# An antibody Fv against a DUF6455 domain-containing protein

The binder covers a mostly helical surface of a DUF6455 domain-containing protein from Rhodobacterales, where aromatic side chains lie among acidic and basic ones. All structures and binding changes here are a computational model's predictions, not laboratory observations.

Target sequence: MTNILKLGHPERHFWLTRSVARVMGLNLSECIHSGHLSAQDYSAMVTHCRTCAHADACERWLARQFDESETGPKDCVNADILCQLRQKTSRRRPS

Starting Fv: VH: QVQLVQSGAEVKKPGASVKVSCKASGYTSTLSYINWVRQAPGQGLEWMGLIFVSDGSTNYAQKLQGRVTMTTDTSTSTAYMELRSLRSDDTAVYYCARFGFDSEKEYWGQGTLVTVSS VL: DIQMTQSPSSLSASVGDRVTITCKASQNIRIFLGWYQQKPGKAPKRLIYSASRLESGVPSRFSGSGSGTEFTLTISNLQPEDFATYYCQQTYDSPSTFGQGTKLEIK

In silico complex, binder last:
């Protein structure tokens, strides 16, 4: 509980987290279903995104994406976990 | 289906406190946040704050900061909103609304009328 | 705080009409806007989220549009059950804020 930090709105950051994952070829709900991601880890990703100072840049990055990206936006606070999930789920993502 | 059932109506005197409960049933998880919204008689909707269920973090409306506390009990799937130092202008129907990340759907409780009168 | 201003405050319309309600934000909120319907004595119901995404179970005669600072809710082919009060809400920043409401009345 970090009541010191101003946390972003959870709906905005849920959308950002889910959208970045989708651009990276990941369906986070399927990652939970397959056992590669826990509900607690998904919630932590959203909270982590809520602490991010780069939300506006992330939104601009999302607006420019037309094809699947192997990586997320620069300085994404969830970059490591998203990359790990991508590796765990295979080189080609389920559609 | 998620259903939210709130505690019953309350009548309070100025200076007292009220604690409204909001119990979720059915399709529930910690992948959610809960808004509290109130509506004075004949008035519009006023956002009071929210709580992120998995970690208990909160954001409160500035005008209520210091008077409101929002908590959850995940073992019973129940959220609570406590408003202290009640005033007559706190008379309102108090709603909880739960947004689930897994369903991307928002569910509302039935509302709890809190009347503050001397 | 981000102020949300709705227009009009009220309007009258007939069954079958097409109506529009506008919501203006005091700053750029991207797409983080929802539309709600409320009938007397009942809890609000979300119709639209993320400016234009229809909540499941909501009729397709409801549509939302806009981004940035100006947003529109459109109701086509009004039905008797659509006469209610409508609110917009921004979910871009905390504190979240609602518009003052638009009452849609039967003519």
């Amino acid at each position: 509980m970090t009541n010191i930090l101003k946390l972003g709105h959870p709906e905005r950051h849920f959308w950002l987290t889910r959208s970045v994952a989708r651009v990276m070829g990941l369906n986070l709900s399927e990652c939970i279903h397959s056992g590669h991601l826990s509900a607690q880890d998904y919630s932590a990703m959203v909270t982590h995104c809520r602490t991010c100072a780069h939300a506006d840049a992330c939104e601009r990055w999302l607006a420019r994406q037309f094809d699947e990206s192997e990586t997320g936006p620069k300085d994404c606070v969830n970059a490591d976990i998203l990359c790990q999930l991508r590796q765990k789920t295979s080189r080609r993502r389920p559609s | 289906q998620v259903q939210l059932v709130q505690s019953g109506a309350e009548v309070k005197k100025p200076g007292a406190s009220v604690k409204v409960s909001c119990k979720a049933s059915g399709y529930t998880s910690t992948l959610s946040y809960i808004n509290w919204v109130r509506q004075a008689p004949g008035q519009g909707l006023e956002w009071m704050g929210l709580i992120f269920v998995s970690d208990g973090s909160t954001n409160y409306a500035q005008k209520l900061q210091g008077r409101v506390t929002m908590t959850t009990d995940t073992s019973t799937s129940t959220a609570y909103m406590e408003l202290r130092s009640l005033r007559s202008d706190d008379t309102a129907v108090y709603y909880c609304a739960r947004f689930g990340f897994d369903s991307e759907k928002e569910y509302w409780g039935q509302g709890t009328l809190v009347t503050v009168s001397s | 705080d981000i102020q949300m201003t709705q227009s009009p405050s009220s309007l009258s319309a007939s069954v079958g009409d097409r109506v529009t309600i506008t919501c203006k934000a005091s700053q750029n909120i991207r797409i983080f806007l929802g539309w709600y319907q409320q009938k007397p004595g009942k809890a609000p119901k979300r119709l639209i989220y993320s400016a234009s995404r229809l909540e499941s179970g909501v009729p397709s005669r409801f549509s939302g549009s806009g981004s940035g600072t100006e947003f529109t809710l459109t109701i086509s082919n009004l039905q008797p059950e659509d006469f209610a009060t409508y609110y917009c809400q921004q979910t871009y920043d905390s504190p979240s804020t609602f518009g003052q409401g638009t009452k849609l009345e039967i003519k």

Numbering runs sequentially along each chain and follows no antibody scheme. Each round applies several swaps to the parent sequence, meaning the best design so far.

## CDR-L1 and the neighbouring loops

Round 1. Following heavy-chain F52L + S103D and light-chain R30Y + F32H, the binder is predicted to bind far more tightly. Light-chain R30 forms a salt bridge with target E59 but sits near target R60, a like charge. Tyrosine instead rests against target D56 and E59. Light-chain H32 keeps the phenylalanine's contacts with target R12 and W15 and adds a hydrogen bond to E59, so polar rings plausibly suit this patch of mixed charge.

Heavy-chain L52 gives up most of the old ring's packing, and heavy-chain 103 has no lasting contact either way. Elsewhere, light-chain S96 gains a hydrogen bond to target H9. No swap can be credited alone, and all four enter the parent sequence.

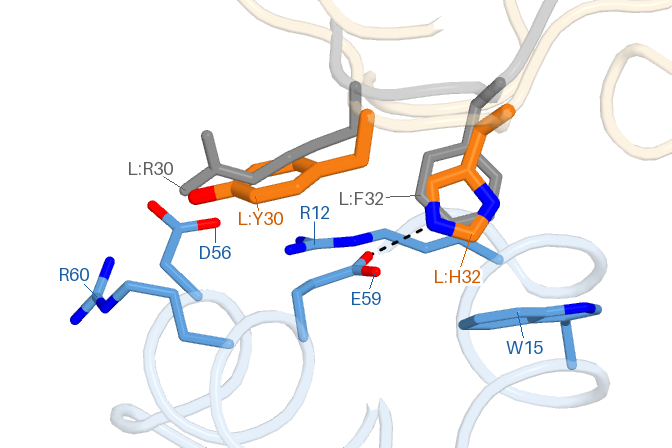
Light-chain F32H + R30Y beside target R12, W15, D56, E59 and R60, with old side chains gray, new ones orange and target residues blue. Only one of the repeated predictions is pictured each time, with dashes for its possible hydrogen bonds; the description keeps to bonds found in a majority of the models.

Round 2 tries light-chain Y30V + H32F + D93S, which greatly hurts predicted binding. The variant cannot be placed reliably, so only the old contacts offer clues. Valine has less reach toward target D56 and E59, phenylalanine cannot make the histidine's hydrogen bond to E59, and serine lacks the charge for a salt bridge with target K6. The parent sequence stays.

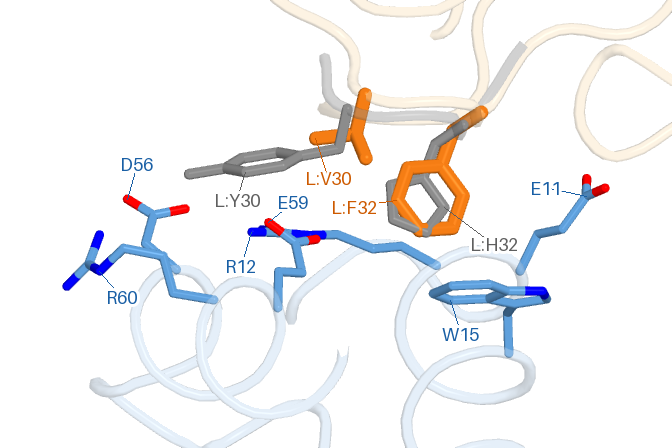
Light-chain H32F + Y30V near target R12, W15, D56 and E59.

## CDR-H3 and the surface around target F14

Round 3. Following heavy-chain N59A + F101Y and light-chain I31V + S96D, the target is expected to be bound far worse than by the parent sequence. No dependable pose emerges. Heavy-chain F101 lies against target F14 and V46, a nonpolar spot where an added hydroxyl may fit poorly. Alanine cannot keep the asparagine's hydrogen bonds to target R50 and the L7 backbone, and the light-chain swaps alter residues that meet target W15 and H9.

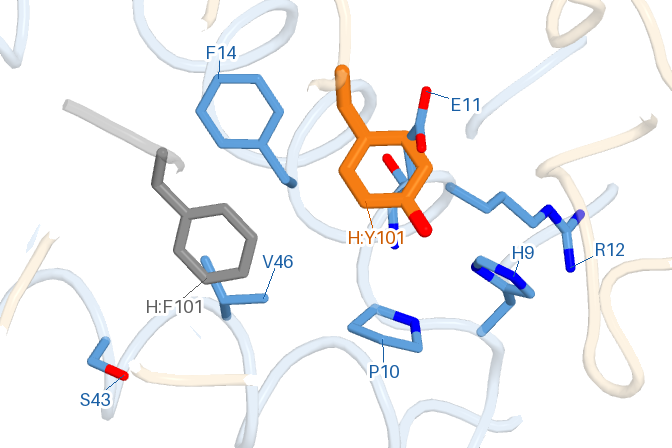
Heavy-chain F101Y laid onto the earlier pose, near target P10, F14, S43 and V46.

Round 4. After heavy-chain F101V + D102V and light-chain Y49R, the modelled binder holds on more loosely than the parent sequence does. Heavy-chain V101 keeps target F14 and trades V46 for Y42, while the other two positions only graze the target before and after. Target H9 loses its contact with heavy-chain Y33 and its hydrogen bond to light-chain S96. Both the missing ring and the looser hold on H9 may contribute.

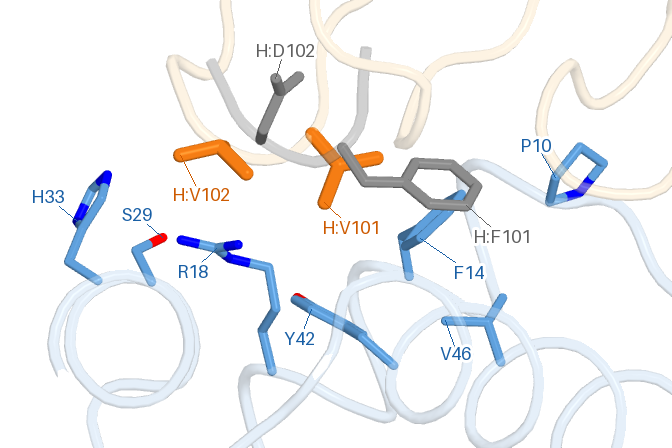
Heavy-chain F101V + D102V with target F14, S29, H33, Y42 and V46.

Round 5. With heavy-chain Y33H + E104W and light-chain S96L in place, the binder is predicted to underperform the parent sequence by a wide margin. Its pose is uncertain, but each swap disturbs a polar contact. Heavy-chain E104 forms a salt bridge with target R18, which tryptophan cannot make. Leucine cannot replace the serine's hydrogen bond to target H9, and histidine may not reach target E11 as tyrosine does.

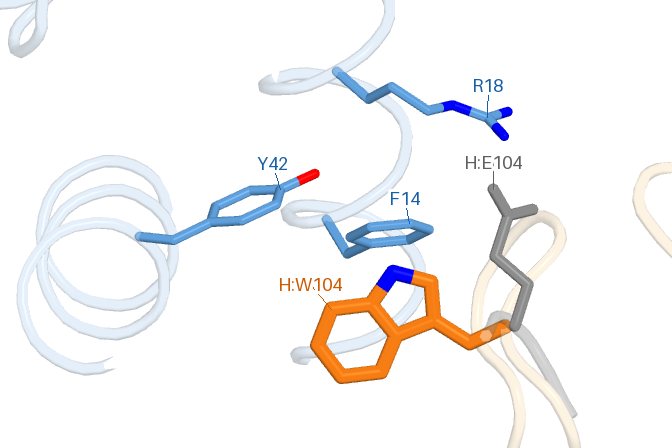
Heavy-chain E104W laid onto the earlier pose, beside target F14, R18 and Y42.

## CDR-L1 and CDR-H1

Round 6. The computed affinity for heavy-chain E106D and light-chain Y30R + I31A + E55Q shows a large decline from the parent sequence. The restored arginine pairs with target D56 but comes close to target R12 and R60, which probably repel it. Alanine loses the isoleucine's contact with target W15, and light-chain 55 stays out of contact. Heavy-chain D106 avoids the glutamate's close approach to target E11, yet the pose shifts and heavy-chain Y33 loses its hydrogen bond to that residue.

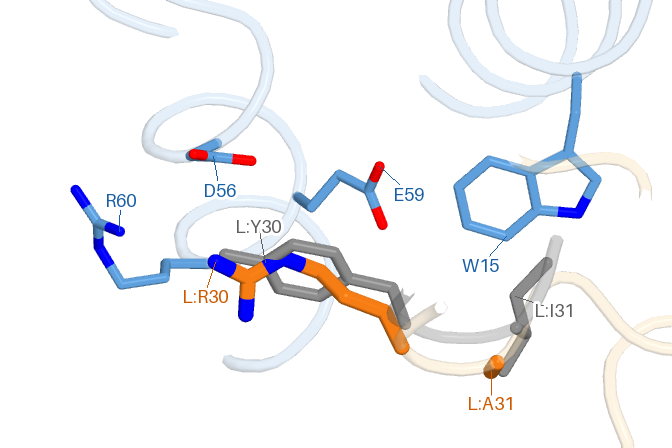
Light-chain Y30R + I31A with target W15, D56, E59 and R60.

Round 7. Following heavy-chain L31I and light-chain Y30V + H32F, the binder is expected to bind far less tightly. Heavy-chain L31 sits against target A39, Y42 and S43, where a differently branched side chain might fit less well, though there is no trustworthy pose to check. The light-chain pair also appears in round 2, which makes it the stronger suspect.

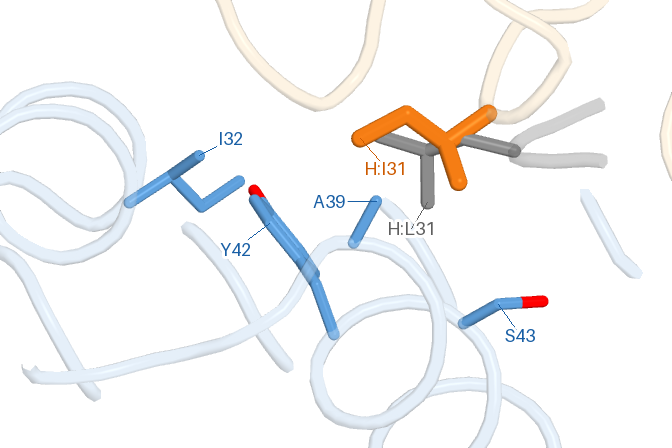
Heavy-chain L31I near target I32, A39, Y42 and S43.

## CDR-H2 and CDR-L3

Round 8 brings heavy-chain D55T + D102Y and light-chain S50G + D93S, which sharply weaken modelled binding. The binder adopts a different pose, in which none of the new residues keeps a regular contact. The hydrogen bond from heavy-chain D55 to target T47 disappears, as does the salt bridge from light-chain D93 to target K6. These aspartates may help orient the parent sequence.

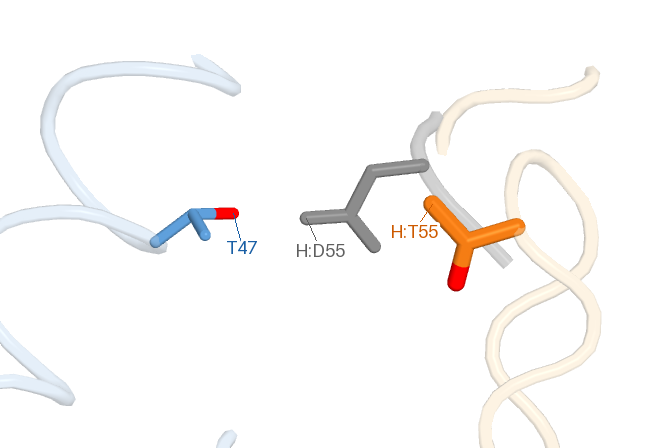
Heavy-chain D55T beside target T47.

Round 9. Following heavy-chain L52M + S57R and light-chain Y49H + Y92I, the target is predicted to be bound far worse than by the parent sequence. The new contacts cannot be read with confidence. Heavy-chain S57 hydrogen-bonds to target R50, so arginine there could face a like charge. Light-chain Y92 lies along target R12 and hydrogen-bonds to D56, a bond that isoleucine's side chain cannot supply. The round 1 design remains the parent sequence.

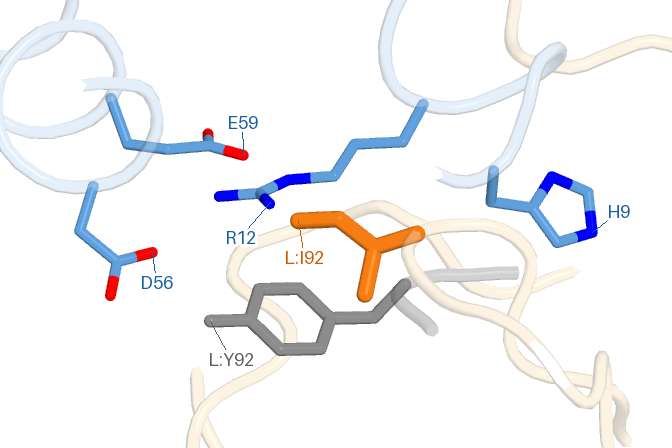
Light-chain Y92I laid onto the earlier pose, with target H9, R12, D56 and E59.

## Around target E11 and R18

Round 10. After heavy-chain N35K + V53P and light-chain R53E, the modelled binder holds on more tightly than the parent sequence does. Heavy-chain N35 has no lasting contact, whereas the longer, positive lysine forms a salt bridge with target E11. Light-chain R53E removes a positive charge near target R18 without adding a contact, and heavy-chain 53 stays off the target. Better charge matching is a likely explanation, although no swap is tested alone.

The pose also shifts. Heavy-chain Y33 leaves target H9 and P10 for F14, heavy-chain W47 engages target H9 and E11, and heavy-chain F101 now lies against target S29, I32 and Y42. All three swaps are carried into the parent sequence.

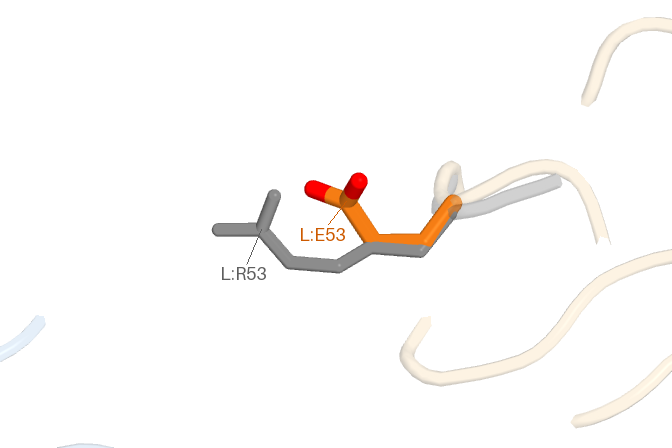
Light-chain R53E with the old binder laid onto the new pose and no target residue close enough to draw.

Round 11. With heavy-chain L31K + S32N and light-chain Y30L + T91Y in place, predicted binding falls far short of the parent sequence. Light-chain Y91 reaches target W15 but loses the threonine's backbone hydrogen bond with target R12. Light-chain L30 no longer covers target D56, and heavy-chain K31 trades target Y42 for Q40. Heavy-chain F99 and F101 also lose contacts with target R18, and the added packing apparently fails to compensate.

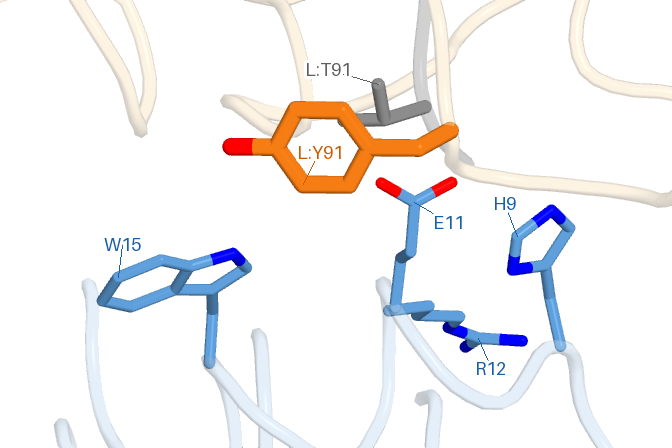
Light-chain T91Y among target H9, E11, R12 and W15.

## CDR-H3 and the light-chain loops

Round 12. The computed affinity for heavy-chain F101W and light-chain Y30S + S50T + S96R drops steeply from the parent sequence. Without a reliable pose, the reasons are tentative. Tryptophan may fit poorly beside target S29, I32 and Y42, and serine offers little surface to target D56 and E59. Arginine may crowd the site where light-chain S96 hydrogen-bonds to target H9 and E11.

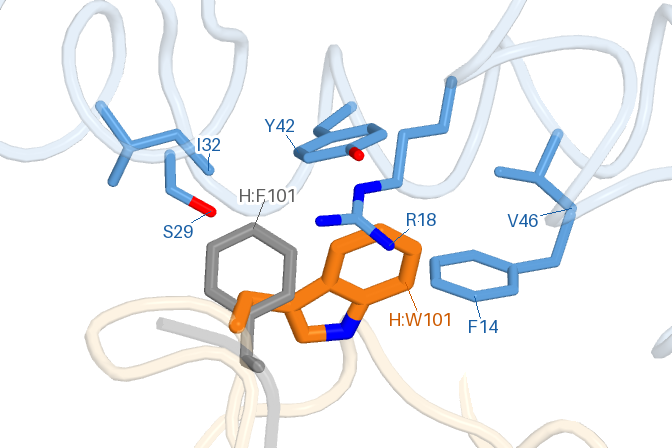
Heavy-chain F101W with target F14, R18, S29, I32 and Y42.

Round 13. Following heavy-chain F101T + E104H and light-chain S94F, the binder is predicted to bind far less tightly. In a shifted pose, heavy-chain T101 meets only target F14. Heavy-chain H104 hydrogen-bonds to target S29 and Y42 but gives up the glutamate's salt bridges with R18 and R22. Light-chain F94 adds contact with target P10, yet the lost CDR-H3 ring and charge probably matter more.

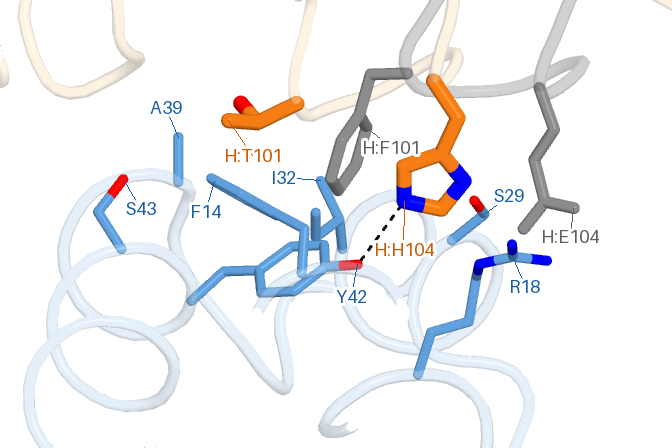
Heavy-chain F101T + E104H near target F14, R18, S29, I32 and Y42.

Round 14 tries heavy-chain F101K and light-chain I31V + T91Y + S94L, which badly hurt expected binding. Lysine keeps none of the phenylalanine's contacts, and the shorter light-chain V31 loses target W15. Light-chain Y91 retains the backbone bond with target R12 this time, so losing that bond cannot explain both tyrosine variants. Light-chain L94 adds target P10, while heavy-chain W47 loses target H9 and E11, perhaps because the bulkier CDR-L3 gets in its way.

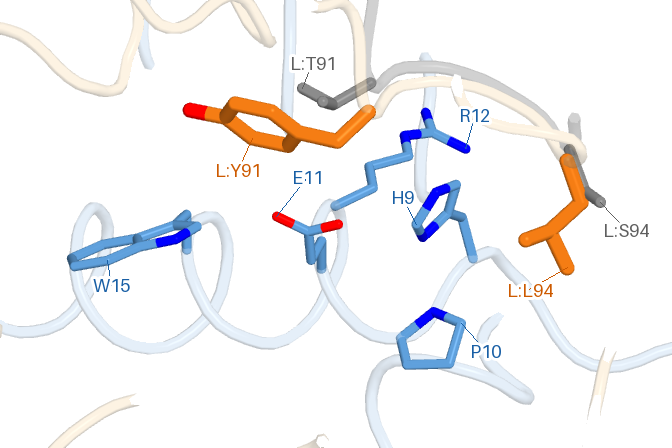
Light-chain T91Y + S94L with target H9, P10, E11, R12 and W15.

Round 15. Following heavy-chain S54H and light-chain Y30K + T91Q, the target is expected to be bound far worse than by the parent sequence. Lysine replaces the tyrosine's packing with salt bridges to target D56 and E59, but lies near target R12. Light-chain Q91 preserves the threonine's contacts, and heavy-chain H54 meets target S43 more fully. These local changes do not readily explain so large a drop, though the loss of heavy-chain F99 and F101 contacts with target R18 may contribute.

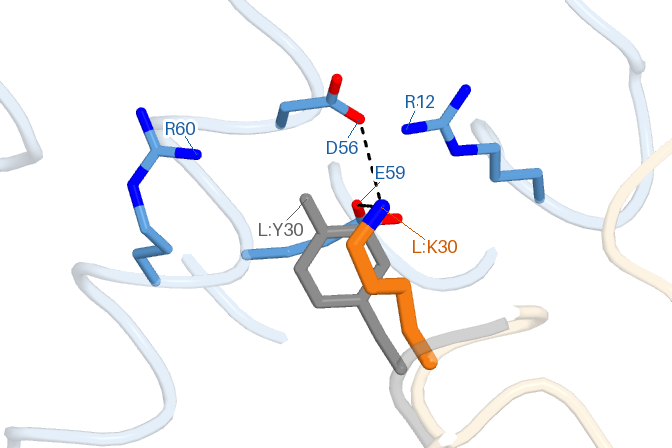
Light-chain Y30K beside target R12, D56, E59 and R60.

## The whole interface

The best design comes from round 10 and is predicted to bind far better than the start, with a confidently modelled interface. It carries heavy-chain N35K + F52L + V53P + S103D and light-chain R30Y + F32H + R53E.

Final Fv: VH: QVQLVQSGAEVKKPGASVKVSCKASGYTSTLSYIKWVRQAPGQGLEWMGLILPSDGSTNYAQKLQGRVTMTTDTSTSTAYMELRSLRSDDTAVYYCARFGFDDEKEYWGQGTLVTVSS VL: DIQMTQSPSSLSASVGDRVTITCKASQNIYIHLGWYQQKPGKAPKRLIYSASELESGVPSRFSGSGSGTEFTLTISNLQPEDFATYYCQQTYDSPSTFGQGTKLEIK

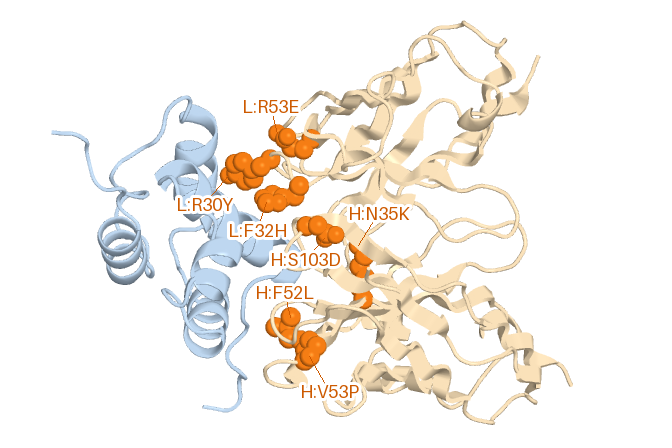
The final complex, with the target pale blue, the binder pale orange and side chains that differ from the start as orange spheres.

Because the swaps come in groups, preferences at single positions are inferences. Around target R12, W15, D56 and E59, the predictions favor polar rings at light-chain Y30, H32 and Y92, with hydrophobic light-chain I31 against W15. Around target H9 and E11, they favor positive heavy-chain K35, aromatic heavy-chain Y33 and W47, and small polar light-chain T91 and S96. Target Y42 and its neighbours appear to want nonpolar heavy-chain L31 and F101, while target R18 and R22 suit acidic heavy-chain E104.

The predictions argue against a positive charge at light-chain 30 or 53, where target arginines lie close, and against larger side chains at light-chain 91 or 96. Every variant that replaces heavy-chain F101 or light-chain Y30 is also predicted to bind less well, so both rings are best kept.